# Reading a nanobody interface through point mutations

The target is a RING-type domain-containing protein from Caenorhabditis tropicalis.

Target sequence: MSSRDARSSTRRLNALRAQLEEAKMIEEEVMRENRALKDEMVRTAAELERINKKKEALLECPVCMRSFNGADQVPILLKCSHTVCGSCMVELVHMAWTKLEQKTDQVDINCPSCRCKNSNLPHPLNPWLLRKNKDVLEFFRATQ

Starting nanobody, numbered sequentially rather than by an antibody scheme: EVQLVESGGGLVQAGGSLRLSCVASGIIISTRYIAWYRQPPGNERDWVATIFRDDTSYADSVKGRFTVSRDNAKNTLYLQMNSLEPEDTATYYCWDAFQNIWGQGTLVTVSS

Backbone model:
Amino acid sequence: MSSRDARSSTRRLNALRAQLEEAKMIEEEVMRENRALKDEMVRTAAELERINKKKEALLECPVCMRSFNGADQVPILLKCSHTVCGSCMVELVHMAWTKLEQKTDQVDINCPSCRCKNSNLPHPLNPWLLRKNKDVLEFFRATQ
Amino acid sequence: EVQLVESGGGLVQAGGSLRLSCVASGIIISTRYIAWYRQPPGNERDWVATIFRDDTSYADSVKGRFTVSRDNAKNTLYLQMNSLEPEDTATYYCWDAFQNIWGQGTLVTVSS
């Protein structure tokens, strides 16, 4: 075996070793980047879940604890920006009307969440003539 | 599907009596806020009476003459109308406030 053949084989081996080291460094970097992406995905999923749970809590009537809908639980938007379902609005107006010493066509109620006064509500109340919470209605329609 | 169907309207002489029925389907009438309204010819609908749970309420114009009652087994609301006057002539409707459901109406004509 000539000394030239031994040098040629050594240079080939060193070149292969350098390629292997570079491949290992690239693999380690890709694995770190993949782990960082997975950690960000977990964090983002947790934030979306928190946001969704907050939205679900806003989709229930604070009086009866039933979900809003497009029927007997229609979301009524009060002047104070709180939302109460149509059936609870009817009950609140009815109870207020029965307590009047002199019966009138209209009553006042207090918002069940903040006690803000809502005046001049007709008796009997037709809640479908009142302002709706359109954001709640759009969310309900989107999840159908 | 939720429906309210009125019946029992007709022609009656002044001072007479008539009983209207409102049969509900698709809801349990005892859980609802139900009202009777009437629409005189050429006029708007006027409130007549309300029933909610154990509470009944009446417009001043019919108080003492009209009585609302409910038969839960038949899922039916009644309006007993006594001492009828020509001014009671109207189409009578029952209404579910919770879902804004109206019946088709039943015509009552009170002749003098």

All structures and changes in binding described here are computational predictions, and none has been checked by experiment.

## Trial 1: N100I

With N100I in CDR3, the modelled interface deteriorates sharply from that of the starting design, which serves as the template, the best design so far. The binder's Asn100 hydrogen-bonds to target Asn126 and rests against Trp128, both in or beside a target loop. Isoleucine is similar in size but has no polar group, so it cannot make that side-chain bond. The variant yields no reliable binding pose, which leaves the missing bond a plausible explanation only.

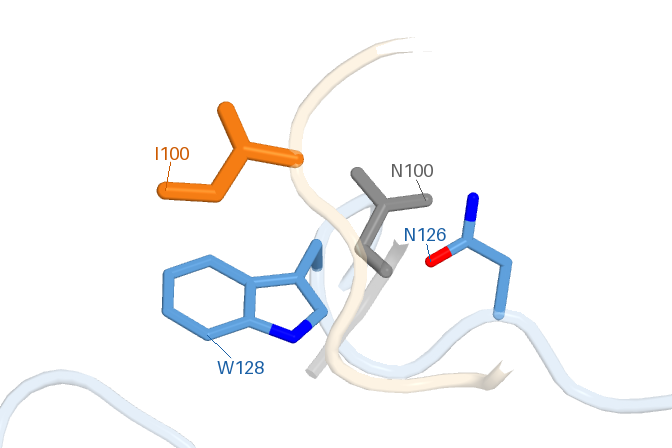
N100I laid onto the earlier design's pose near target Asn126 and Trp128, with the old side chain gray, the new one orange and the target's residues blue. Throughout, dashed lines are the polar contacts of just the one model drawn; a bond that most other predictions lack is treated as absent in the text.

## Trial 2: D55H

D55H, in CDR2, is computed to be strongly unfavorable. In the template, the binder's Asp55 hydrogen-bonds to His94 on a target helix. A carboxylate is a natural partner for a histidine NH, whereas a second histidine is bulkier and lacks the negative charge. The variant cannot be placed on the target with confidence, so its contacts are unknown, but the result suggests that the Asp55 pairing helps secure this side of the interface.

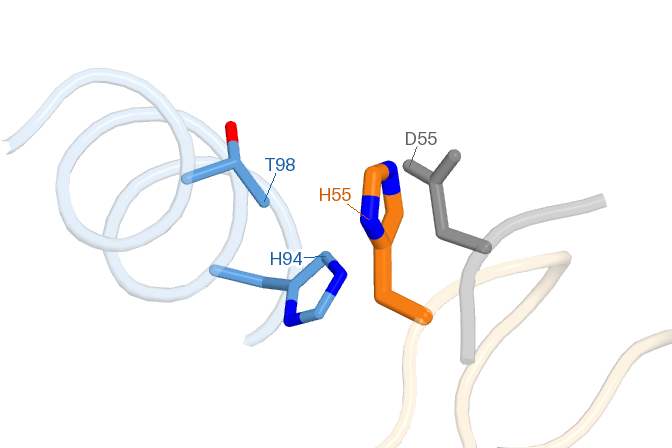
D55H shown with target His94 and Thr98.

## Trial 3: S57N

The CDR2 mutation S57N is superior to the template by the score. The binder's Ser57 lies against target Trp97, and Asn57 keeps that contact. Its larger, flat amide may cover the indole ring better than a small hydroxyl does.

Two other binder residues, framework Tyr37 and CDR2 Thr50, now pack against target Pro124. The benefit may therefore come partly from a closer seating of the nanobody as a whole. S57N is carried forward in the new template.

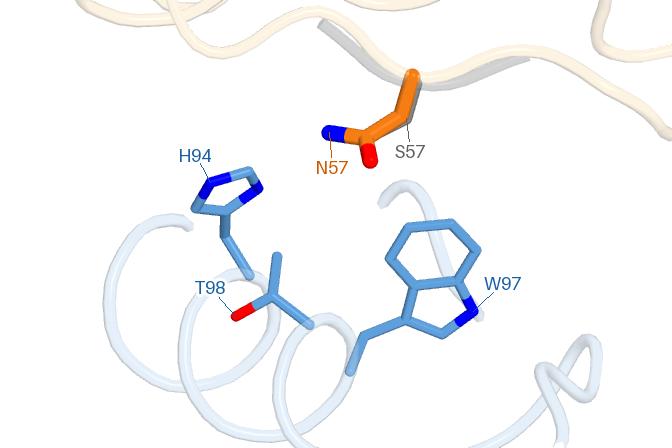
S57N shown with target His94, Trp97 and Thr98.

## Trial 4: F98V

F98V, in CDR3, is computed to be unfavorable. The binder's Phe98 covers Ser87 and Val90 on the target helix, while its backbone hydrogen-bonds to target Trp128. Valine retains all of these and also touches target Asp72. Elsewhere, binder Asp55, Trp95 and Asn100 add packing against target His94, Pro124 and Asn126, respectively.

However, the hydrogen bond that binder Tyr33 makes to His94 in the template is lost. A smaller hydrophobic side chain probably fills the helix surface less well and lets the binder shift. The template keeps Phe98.

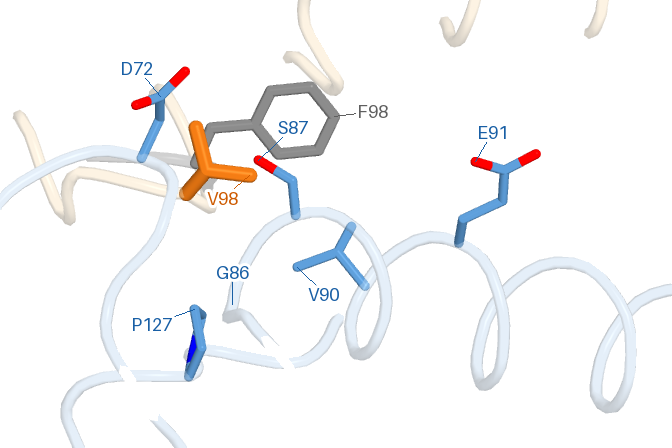
F98V shown with target Asp72, Gly86, Ser87, Val90, Glu91 and Pro127.

## Trial 5: T50H

The modelled interface deteriorates with T50H in CDR2. The binder's Thr50 sits against target Pro124, but His50 leans on target His94 instead. Three neighboring interactions disappear: the hydrogen bond from binder Tyr33 to His94, the packing of binder Tyr37 on Pro124, and that of binder Trp47 on target His123. The imidazole ring seems too large for this spot, finding a contact of its own at the expense of the aromatic residues around it. Thr50 stays.

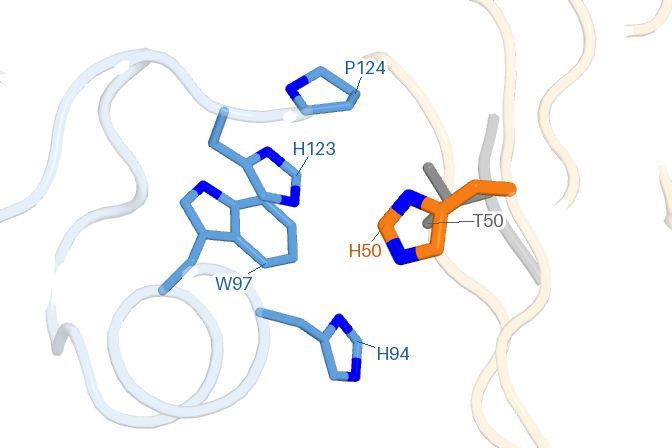
T50H shown with target His94, Trp97, His123 and Pro124.

## Trial 6: R53K

R53K, in CDR2, is computed to be about neutral. The binder's Arg53 forms a salt bridge with target Glu91, while Lys53 makes no lasting contact with the target. Lysine keeps the positive charge but lacks the reach and paired hydrogen-bond donors of a guanidinium group. That the bridge can go at little apparent cost suggests it contributes modestly, as is common for ion pairs exposed to water. The template retains arginine.

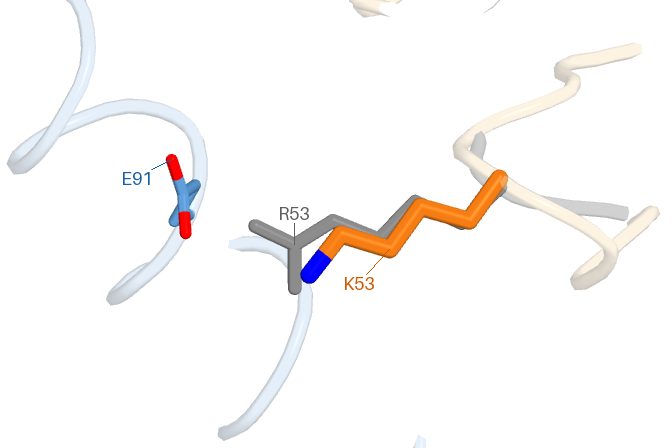
R53K shown with target Glu91.

## Trial 7: N100Y

By the score, N100Y in CDR3 is far inferior to the template. It removes the binder amide that hydrogen-bonds to target Asn126 and lies against Trp128, and no dependable pose emerges for the variant. Tyrosine can form hydrogen bonds, but its hydroxyl sits much farther from the backbone, beyond a rigid ring. Taken with N100I, this suggests that the position needs a short polar side chain, with its bonding atoms at the right distance.

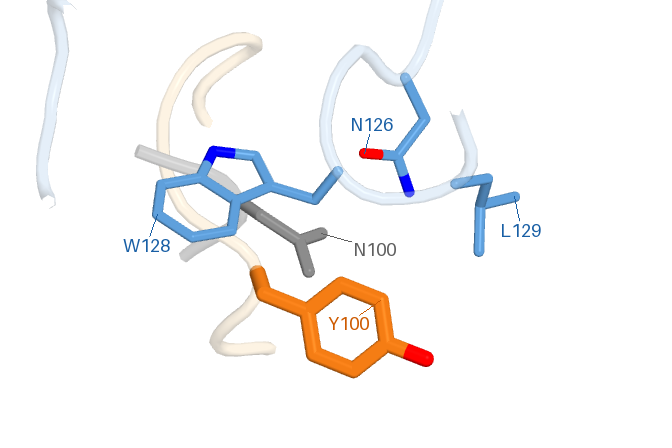
N100Y laid onto the earlier design's pose near target Asn126, Trp128 and Leu129.

## Trial 8: T50S

T50S, in CDR2, is computed to be highly unfavorable. Serine keeps the hydroxyl of the binder's Thr50 and lacks only its methyl group, yet it no longer holds a contact with target Pro124 or any other target residue. The hydrogen bond between binder Tyr33 and target His94 is also lost. The methyl probably fills a small space against the nonpolar proline ring. Since the larger histidine also scores below threonine, the position appears to need a close fit.

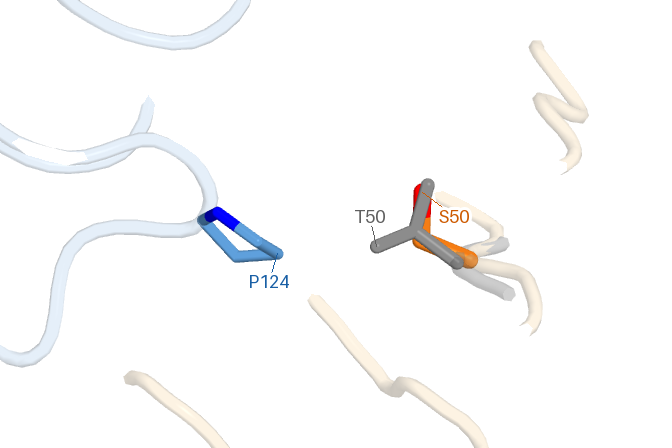
T50S shown with target Pro124.

## Trial 9: D55G

The modelled interface deteriorates greatly with D55G in CDR2. Glycine has no side chain to replace the hydrogen bond from binder Asp55 to target His94, and binder Thr50 also comes away from target Pro124. A new salt bridge from binder Arg32 to target Asp72 and new packing of binder Trp95 on Pro124 do not compensate.

Glycine may also loosen the loop. Still, a larger and a smaller replacement both score poorly, and the simplest shared explanation is the loss of the carboxylate facing His94.

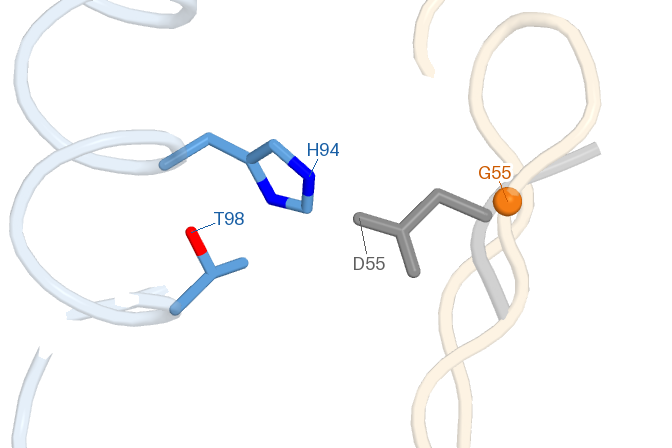
D55G shown with target His94 and Thr98.

## Trial 10: T50W

The CDR2 mutation T50W proves far inferior by the score. Where the binder's Thr50 touches only target Pro124, Trp50 reaches His94, Trp97 and His123 as well. Binder Asp55 also gains packing on His94, and the backbone of binder Ala97 gains a hydrogen bond to target Trp128.

Against this, binder Tyr33 loses both its hydrogen bond and its packing with His94, and binder Tyr37 leaves Pro124. The indole apparently crowds out better-placed neighbors, so touching more residues need not make a better interface. All three replacements of Thr50 break the bond between Tyr33 and His94.

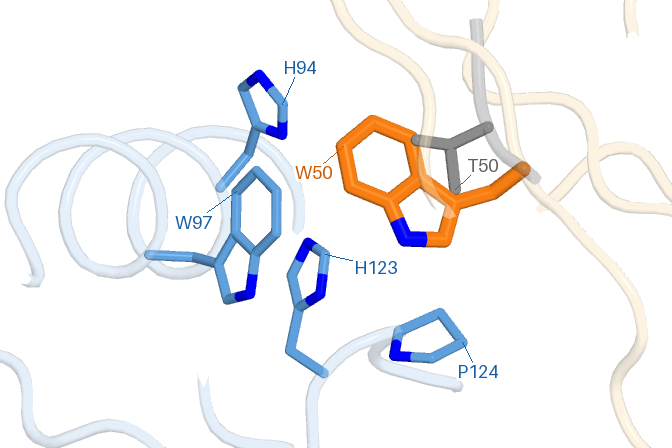
T50W shown with target His94, Trp97, His123 and Pro124.

## Trial 11: Y33W

Y33W, in CDR1, is computed to be very unfavorable. The binder's Tyr33 links two parts of the target: it packs against Val90 and His94 on the helix and Pro124 in the loop, and it hydrogen-bonds to both His94 and His123. Tryptophan remains aromatic but is wider and has no hydroxyl. The variant's position on the target is too uncertain to inspect, so either the extra bulk or the altered hydrogen bonding could be responsible.

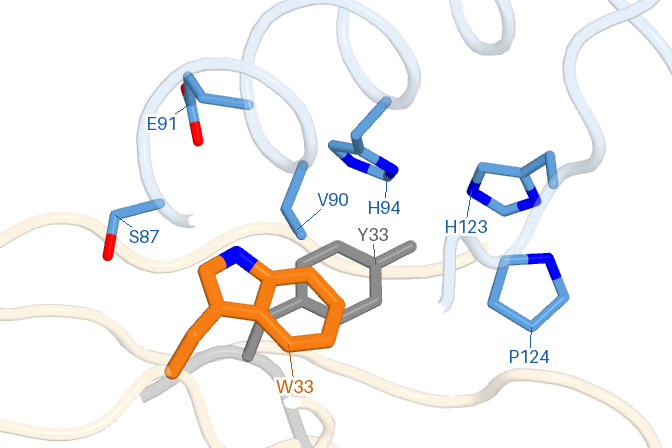
Y33W shown with target Ser87, Val90, Glu91, His94, His123 and Pro124.

## Trial 12: F52I

With F52I in CDR2, the modelled interface deteriorates severely. The binder's Phe52 lies against target Glu91, whose side chain has a nonpolar stretch that a flat ring can cover. Isoleucine is also hydrophobic, but it is shorter and branches close to the backbone. No trustworthy pose is obtained, and the one known contact does not fully explain so large an effect. The ring may also help support the shape of CDR2.

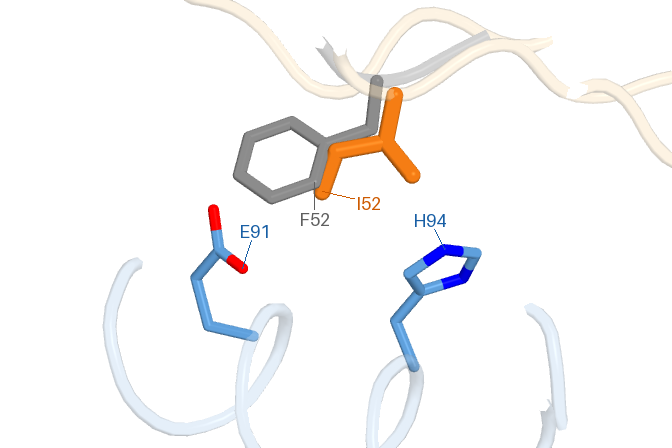
F52I shown with target Glu91 and His94.

## Trial 13: Q99R

Q99R, in CDR3, is computed to be favorable. The binder's Gln99 touches Ala71 and Asp72 in a target loop, whereas Arg99 touches only Ala71. A salt bridge to Asp72 does appear, but it comes from binder Arg32 in CDR1.

The benefit may thus be indirect: the new side chain could leave room for Arg32 while adding positive charge near an acidic residue. The same bridge appears with D55G, so it does not by itself ensure a better design. Q99R joins S57N in the template.

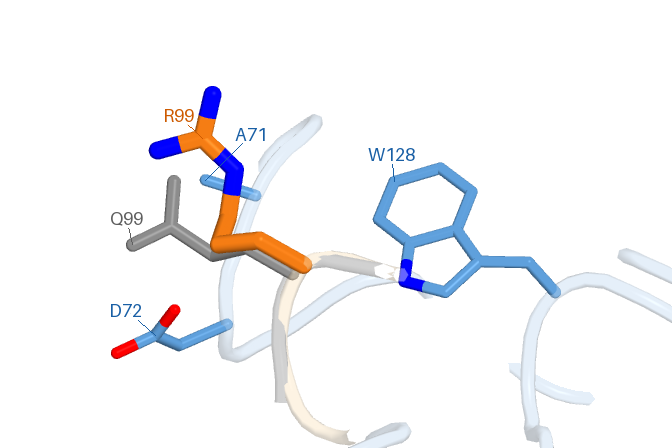
Q99R shown with target Ala71, Asp72 and Trp128.

## Trial 14: F98A

F98A, in CDR3, is far inferior to the updated template by the score. The binder's Ala98 keeps the contact with target Ser87 and the backbone hydrogen bond to Trp128, but cannot reach Val90 as phenylalanine does. As with F98V, binder Tyr33 loses its hydrogen bond to target His94. New packing of binder Phe52 and Asp55 on His94, and of binder Arg99 on target Asp72, does not offset this.

Although the two mutations start from different templates, alanine costs more than valine, consistent with a need for hydrophobic bulk over Val90.

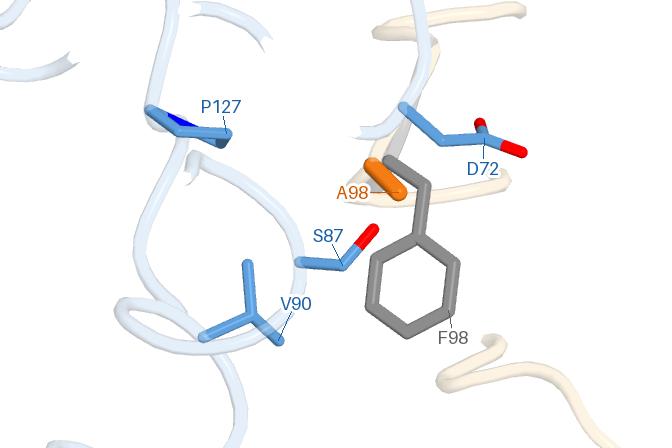
F98A shown with target Asp72, Ser87, Val90 and Pro127.

## Trial 15: I29V

I29V, in CDR1, leaves the modelled interface essentially unchanged. Neither isoleucine nor valine at this binder position makes a persistent contact with the target. Removing a single carbon away from the interface seems to matter little, in contrast to the equally small change in T50S. The template keeps Ile29.

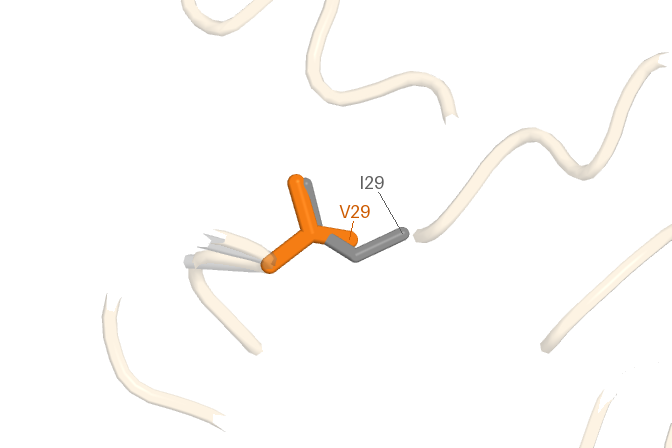
I29V, with no target residue close enough to be drawn.

## The resulting design

The best design carries S57N and Q99R. It is far superior to the starting nanobody by the score, and its interface is predicted with confidence.

Final sequence: EVQLVESGGGLVQAGGSLRLSCVASGIIISTRYIAWYRQPPGNERDWVATIFRDDTNYADSVKGRFTVSRDNAKNTLYLQMNSLEPEDTATYYCWDAFRNIWGQGTLVTVSS

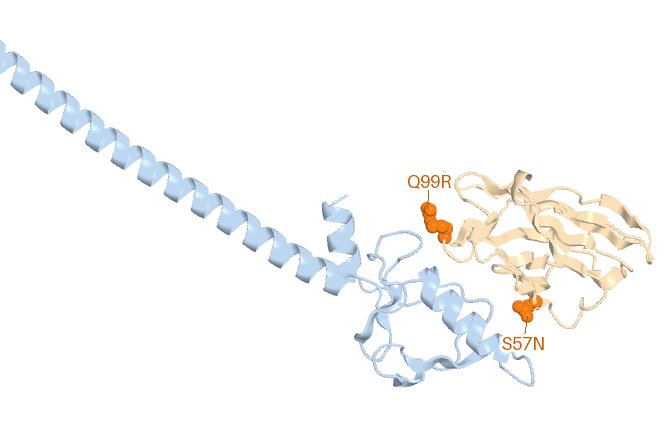
The whole final complex, with the target pale blue, the binder pale orange and the side chains that differ from the start as orange spheres.

## What the target wants from a binder

The predictions favor a binder that spans the target helix from Ser87 to Trp97 and the stretch from His123 to Trp128. At the center, they favor binder Tyr33, whose hydroxyl reaches His94 and His123, a short carboxylate at position 55 facing His94, and threonine at position 50 fitted against Pro124. Framework Tyr37 and Trp47 add aromatic packing here, though neither is mutated in these trials.

Around this center, the predictions favor phenylalanine at binder position 98 over target Ser87 and Val90, phenylalanine at 52 against Glu91, and the short amide of Asn100 bonded to Asn126. The computed gains come from asparagine at 57, beside target Trp97, and arginine at 99, beside the loop bearing Ala71 and Asp72. Positions 29 and 53 tolerate the conservative changes tried.

The changes to avoid, by these predictions, are shrinking the rings at 52 and 98, making position 50 larger or smaller, enlarging Tyr33, and giving up the short polar side chains at 55 and 100. Extra contacts deserve caution when they come at the cost of the hydrogen bonds to target His94.